The binder covers a surface of the energy transducer TonB from Prevotella sp. that is made up of several β-strands, a neighboring helix and nearby loops. Aromatic side chains are mixed there with acidic and basic ones. The binder is an 80-residue helical miniprotein. All structures and outcomes described here are computed, and none has been measured in the laboratory.

Target sequence, possibly a single domain of the protein: MKTINCIIMLLGMCMTINAQGLKTYSAHISVMKVEKKVEDKVFDVVEQYPSFPGGEGAMFSYISNNLQYPEKAQKNGIQGRVFIKFIVEKDGSISNVEVNRSVDPDLDNEAMRVIKNMPKWNPAKQNGTEVRAYYYVPVAFRLK

Starting binder: MKEEFKKLLEKVKENGGEEVKKIVENIEELLEKVPPDAIPRWILNALLQMISELEKNPELYELIKEDAEDIIDEAVEELQ

Computed backbone of the complex, before any changes:
Amino acid sequence: MKTINCIIMLLGMCMTINAQGLKTYSAHISVMKVEKKVEDKVFDVVEQYPSFPGGEGAMFSYISNNLQYPEKAQKNGIQGRVFIKFIVEKDGSISNVEVNRSVDPDLDNEAMRVIKNMPKWNPAKQNGTEVRAYYYVPVAFRLK
Amino acid sequence: MKEEFKKLLEKVKENGGEEVKKIVENIEELLEKVPPDAIPRWILNALLQMISELEKNPELYELIKEDAEDIIDEAVEELQ
Repeated sequence: MKTINCIIMLLGMCMTINAQGLKTYSAHISVMKVEKKVEDKVFDVVEQYPSFPGGEGAMFSYISNNLQYPEKAQKNGIQGRVFIKFIVEKDGSISNVEVNRSVDPDLDNEAMRVIKNMPKWNPAKQNGTEVRAYYYVPVAFRLK
Repeated sequence: MKEEFKKLLEKVKENGGEEVKKIVENIEELLEKVPPDAIPRWILNALLQMISELEKNPELYELIKEDAEDIIDEAVEELQ
């Protein structure tokens, strides 16, 4: 807590309120992120992993049925397995979808799109309590 | 696939440093506690997480890359 915001105001910028508001907003956001991080532990290993509705087979069928091979990658013969990492939240929603191992920007984006559009999952459980957990899915792009 | 994963873990442990060895030993301990019907999902998650860490040591990853892909293929097939 410094007088730096006051110093900016004293320098007489017409946008001093905007600059001060921006700094205050940034500090508020930082506090919110810290509180969320402490509250929001994400488990790497759980007693009961989250599950897609209908189980693992249904998950892979969903991916296969919804995956659209990007035209540019298909024409260029680009194949591979994109590894997607995401969080299954306590309510079963998916968040923090990211590429864990990249193959190609177009394949990566398509893999992420399919994961992001999934229905709600059954959440992970640890000691009988719903928890946030990481989940890893390989998304295969193969030309036949 | 459990035995193939154990062999992969041995390769990683033998070719990694002390920090990697401790990680592998923890994975080995946990694997012995996994119920048989949960093994394919558990191994897939553990392997993909381990691959993410192994990218920091590209030479080690190249040694096990083919074995890792074979295990992933088997796990996906069992889970479908």

Each variant is made from the working design, meaning the best one so far, and is compared with it. Mutations are always in the binder.

## Variant 1: I51→K/L79→A

In helix 3, the binder's I51 grazes target R101, while in helix 4 its L79 rests against target E56 and F60. With both mutated, the design comes out far behind in the prediction. The pose shifts, K51 puts a positive charge near R101, and A79 hardly reaches E56 or F60. Repulsion and lost nonpolar contact could each contribute, and the starting design is kept.

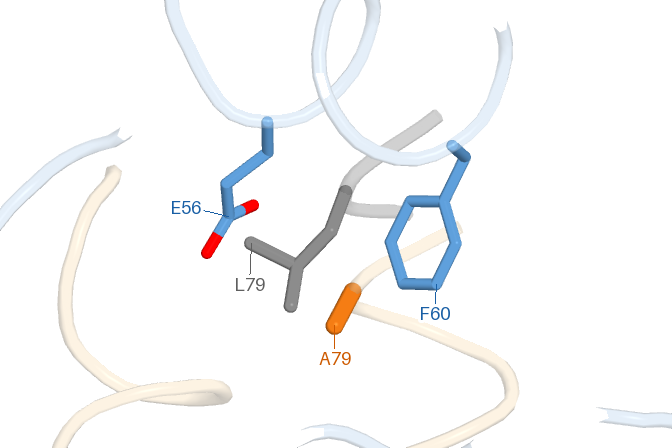
L79→A beside target E56 and F60, with the old side chain gray, the new one orange and the target's residues blue. Throughout, dashed lines are the polar contacts of just the one model drawn; the discussion ignores those that don't recur across predictions.

## Variant 2: N26→K

N26, in binder helix 2, has no steady contact with the target. Lysine here puts the variant far behind in the prediction. The binder can no longer be placed reliably, so there are no contacts to explain the drop, and the mutation is set aside.

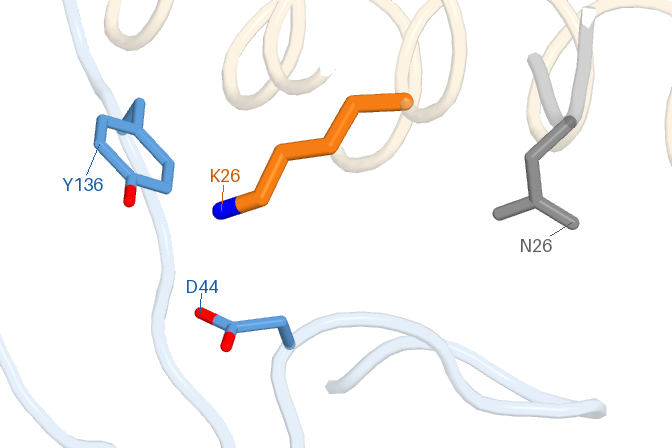
N26→K laid onto the earlier pose, with target D44 and Y136.

## Variant 3: S52→H/E55→K

Both positions lie in helix 3, where S52 brushes target N100 and E55 brushes target R101. The pair comes out far ahead in the prediction and becomes the working design.

H52 only skims target K85 and Y136, and K55 has no lasting partner, but the pose shifts. Helix 2 now engages a target loop: binder I27 meets V45, L30 meets E47, and K33 forms a salt bridge with E47. Binder N45 exchanges its packing against Y136 for other contacts. The gain may come from this reseating, and neither mutation can be credited alone.

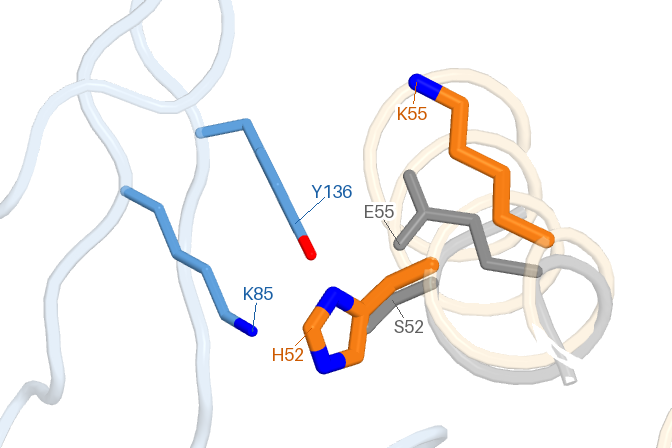
S52→H/E55→K with target K85 and Y136, the old binder laid onto the new pose.

## Variant 4: N45→E

The binder's N45, in helix 3, now lies against target Y49 and Y135 and hydrogen-bonds to the backbone of Y136. In the prediction, glutamate comes out far behind and is not kept. E45 retains the backbone bond but leans on Y136 instead of the other tyrosines. The pose moves, and binder I27 and L30 leave the target loop. A longer, charged side chain probably fits this spot poorly.

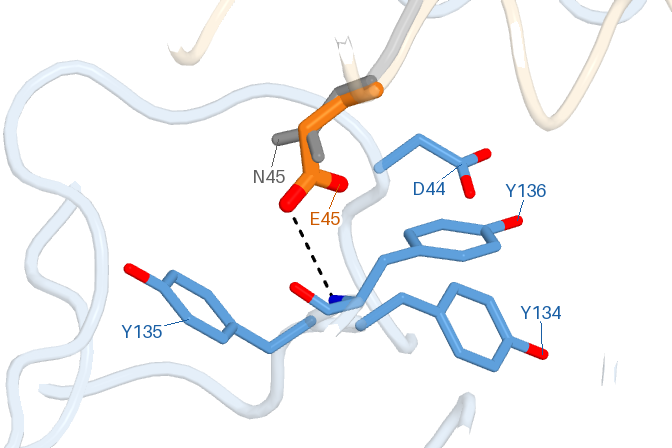
N45→E with target D44, Y134, Y135 and Y136, the old binder laid onto the new pose.

## Variant 5: R41→E

From helix 3, R41 forms a salt bridge with target E56, lies along Y135, and hydrogen-bonds to Y135 and the backbone of Y136. Reversing its charge leaves the design far behind in the prediction, so arginine stays. E41 preserves the Y135 contacts but loses the backbone bond and faces E56 with a like charge. An attraction has likely become a repulsion.

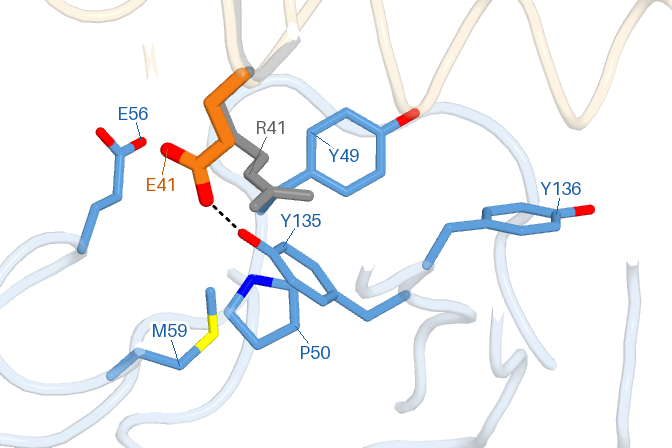
R41→E among target Y49, E56, M59, Y135 and Y136.

## Variant 6: N45→A

Alanine removes the amide of N45, the binder residue that touches target Y49, Y135 and the Y136 backbone. This variant comes out far behind in the prediction and is discarded. A45 touches only Y136, with no hydrogen bond, and the shifted pose costs helix 2 contacts with target V45 and E47. The asparagine seems to help set how the whole binder sits.

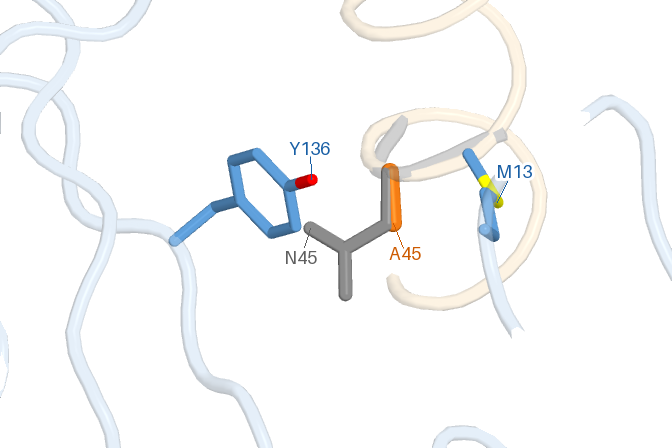
N45→A with target M13 and Y136, the old binder laid onto the new pose.

## Variant 7: L60→A

The binder's L60 belongs to helix 4 and makes no lasting contact with the target. With alanine there, the design comes out ahead in the prediction, and the mutation joins the working design. A60 does not engage the target either, so the contacts leave the gain unexplained. An effect on the binder's own fold is possible.

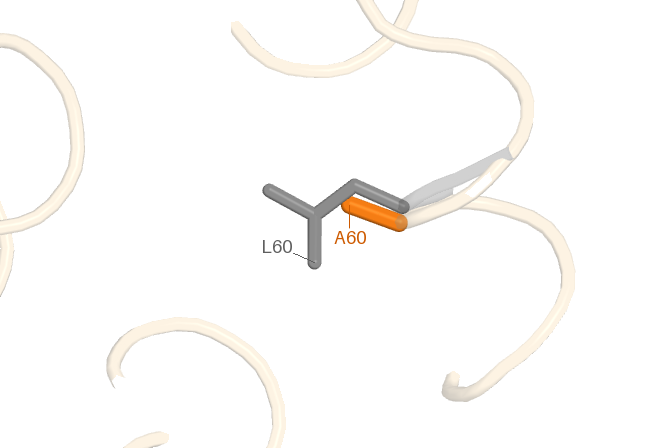
L60→A, with no target residue close enough to be drawn.

## Variant 8: N45→M

Methionine offers a flexible, nonpolar side chain where N45 meets target Y49 and Y135 and bonds to the Y136 backbone. The prediction places it far behind, and asparagine remains. M45 touches all of these tyrosines but lacks the hydrogen bond. Binder R41 also loses its bond to that backbone, while I72 and Q80 lose target F83 and F60, respectively. Nonpolar contact apparently cannot stand in for a small, neutral amide here.

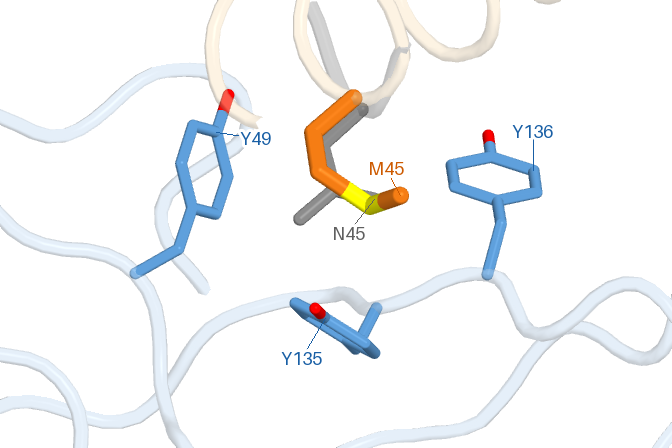
N45→M against target Y49, Y135 and Y136.

## Variant 9: R41→K/N45→D

These mutations replace the binder residues that hydrogen-bond to the target's Y136 backbone, R41 also pairing with E56 and N45 lying against Y49 and Y135. Together they come out far behind in the prediction and are dropped. No dependable pose emerges. Lysine lacks arginine's broad guanidinium group and aspartate lacks asparagine's side-chain donor, so either could be responsible.

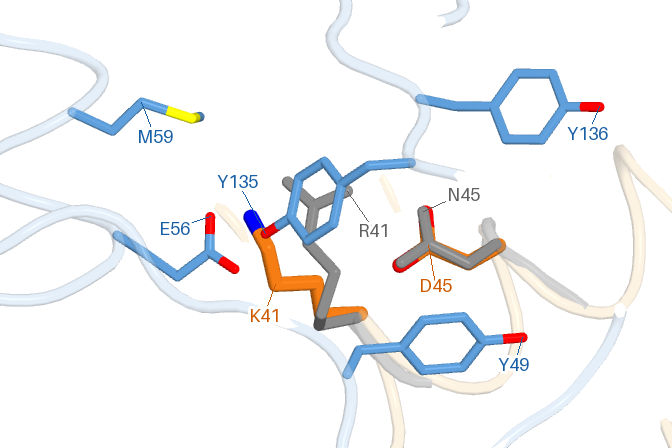
R41→K/N45→D laid onto the earlier pose, with target Y49, E56, Y135 and Y136.

## Variant 10: W42→L

W42, in helix 3, covers target V45 and Y49 and hydrogen-bonds to the backbone of V46. Leucine comes out about level in the prediction, and the working design keeps tryptophan. L42 holds only the Y49 contact, and binder N45 and Q49 give up hydrogen bonds to the target. New packing, of binder R41 against target Y49 and of N45 against Y136, may offset those losses.

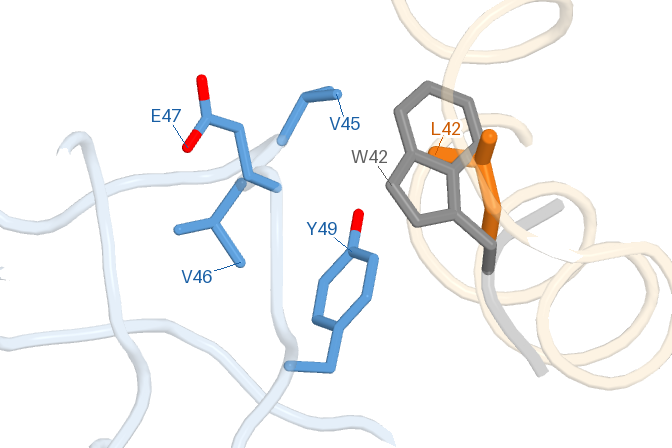
W42→L beside target V45, V46, E47 and Y49.

## Variant 11: L79→N

Near the end of helix 4, L79 sits against E56 and F60 of the target's helix. Asparagine, similar in size but polar, falls far behind in the prediction and is not adopted. N79 still reaches both residues, though binder Q80 loses F60. The phenylalanine ring probably favors a nonpolar partner, and asparagine is also a poorer helix former.

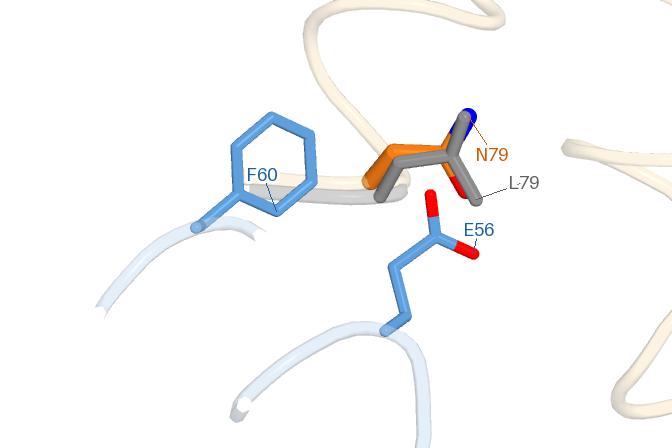
L79→N next to target E56 and F60.

## Variant 12: L48→V/L79→V

L48 in helix 3 spans target F83 and Y136, and L79 contacts target E56 and F60. Shortened to valines, they leave the design far behind in the prediction, so both leucines stay. V48 loses F83, V79 loses E56, and binder N45 no longer bonds to the Y136 backbone. Leucine's reach may matter at either position or at both.

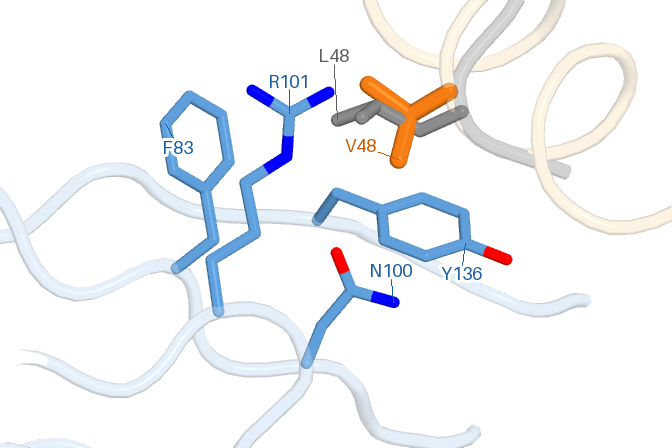
L48→V with target F83, N100, R101 and Y136.

## Variant 13: K33→H

K33 in helix 2 makes a salt bridge with target E47. Histidine comes out behind in the prediction, by a moderate margin, and is not carried forward. H33 has no steady target contact, presumably because a shorter, mostly uncharged side chain cannot maintain the ion pair.

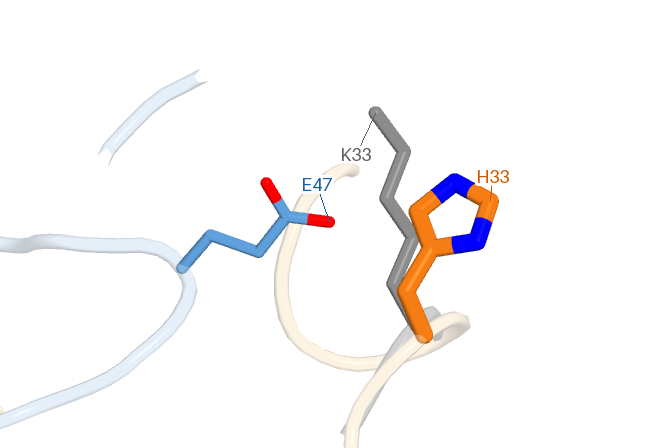
K33→H near target E47.

## Variant 14: R41→F

An aromatic ring replaces R41, which pairs with target E56 and hydrogen-bonds to Y135 and the Y136 backbone. The result is far behind in the prediction, and arginine is retained. F41 nestles among target E56, M59, Y135 and P138, and binder L44 gains F83 and P138. However, the polar bonds at position 41 vanish, and binder L30 and W42 release target V45. The added packing does not appear to repay these losses.

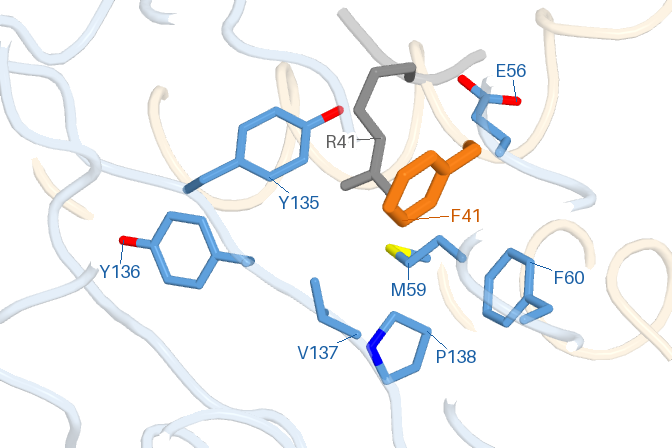
R41→F among target E56, M59, Y135, Y136 and P138.

## Variant 15: A46→E/I72→V

A46 in helix 3 lightly touches target V45 and Y49, and I72 in helix 4 rests on target F83. The double mutant comes out far behind in the prediction and is set aside. With no trustworthy pose, the cause is uncertain. Glutamate might crowd an already acidic target loop, or valine might fall short of F83.

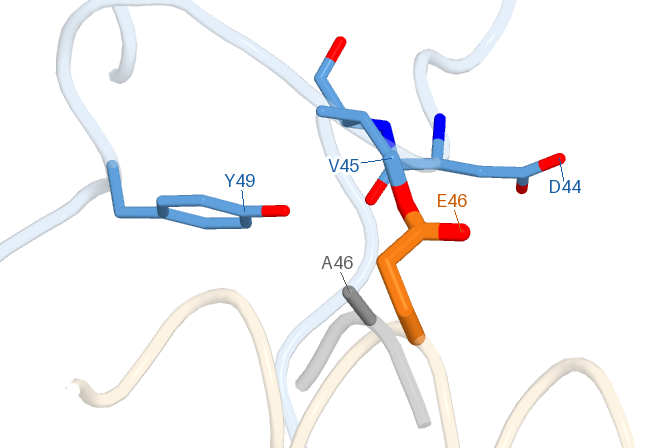
A46→E with target D44, V45 and Y49.

## Variant 16: N26→L

In the current pose, N26 of helix 2 just reaches target V45. Changing it to leucine sends the design far behind in the prediction, and the working design is unchanged. The binder has no reliable placement, so the contacts offer no reason, even though a nearby valine might seem to suit leucine.

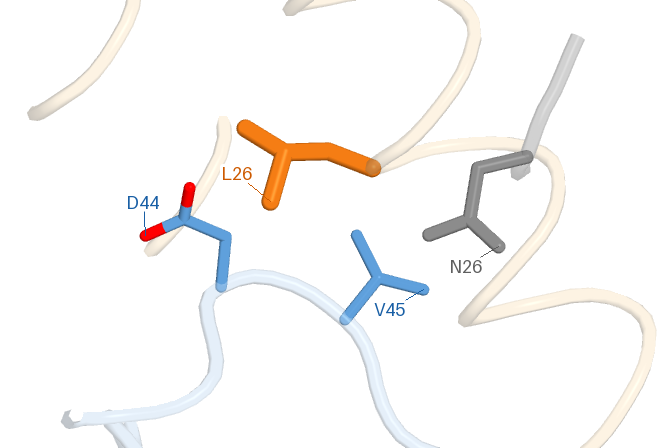
N26→L laid onto the earlier pose, with target D44 and V45.

## Variant 17: N26→K

The mutation from variant 2 is now made in a binder carrying S52→H/E55→K/L60→A, where N26 grazes target V45. This time it comes out ahead in the prediction and enters the working design.

K26 lightly touches target D44, and the like-charge approach of binder E53 to D44 disappears. Binder Q49 loses its hydrogen bond to D44, and D73 its salt bridge with target R81. A more favorable charge balance around D44 may explain the gain, but evidently only in this background, perhaps because helix 2 has been reseated.

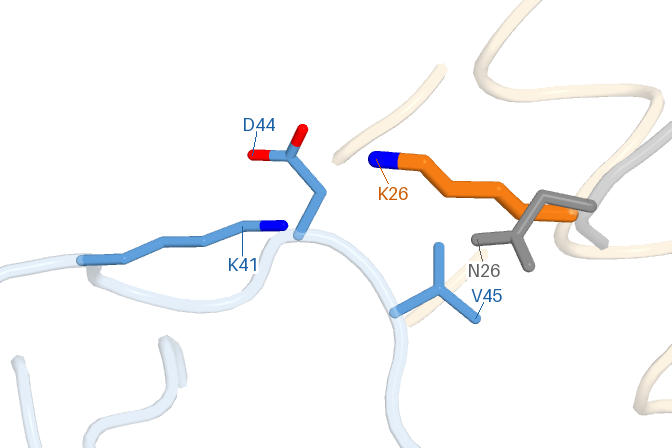
N26→K near target K41, D44 and V45.

## The resulting design

The best design overall carries N26→K/S52→H/E55→K/L60→A. It comes out far ahead of the start in the prediction, and its interface is modelled with confidence.

Final binder: MKEEFKKLLEKVKENGGEEVKKIVEKIEELLEKVPPDAIPRWILNALLQMIHELKKNPEAYELIKEDAEDIIDEAVEELQ

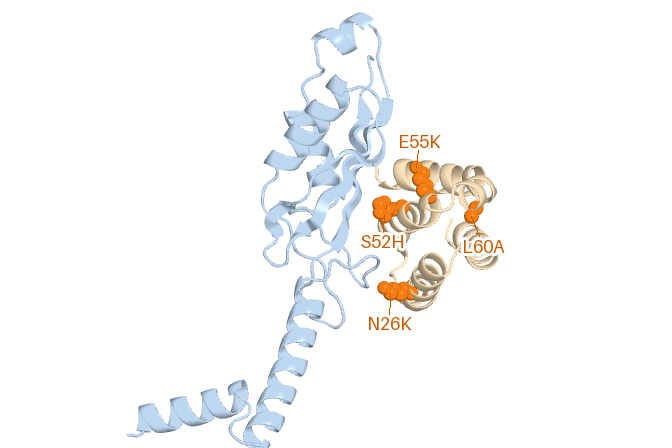
The whole final complex, with the target pale blue, the binder pale orange and the side chains that differ from the start as orange spheres.

## What the target wants

The predictions favor a polar center on binder helix 3. Arginine at 41 pairs with target E56 and bonds to Y135 and the Y136 backbone. Asparagine at 45 bonds to that same backbone while fitting against Y49 and Y135. Every replacement tried at either position, alone or paired, comes out far behind.

Around this center, they favor nonpolar side chains with enough reach. Leucine at 79 suits target F60. Binder L48, I72 and V76 cover target F83, although the first two are only changed in pairs with other positions and V76 is untested. Binder I27, L30 and W42 lie along the target loop from V45 to Y49, and position 42 tolerates leucine.

Beside the acidic D44 and E47 of that loop, the predictions favor lysine at binder positions 26 and 33. The benefit at 26 depends on the rest of the design, and the K33 salt bridge is not among the final model's steady contacts. H52 with K55, and A60, are also favored despite little or no direct contact.

The changes to avoid are an acid facing target E56, a polar residue at binder 79, leucine at 26, and any trade of the central hydrogen bonds for nonpolar bulk.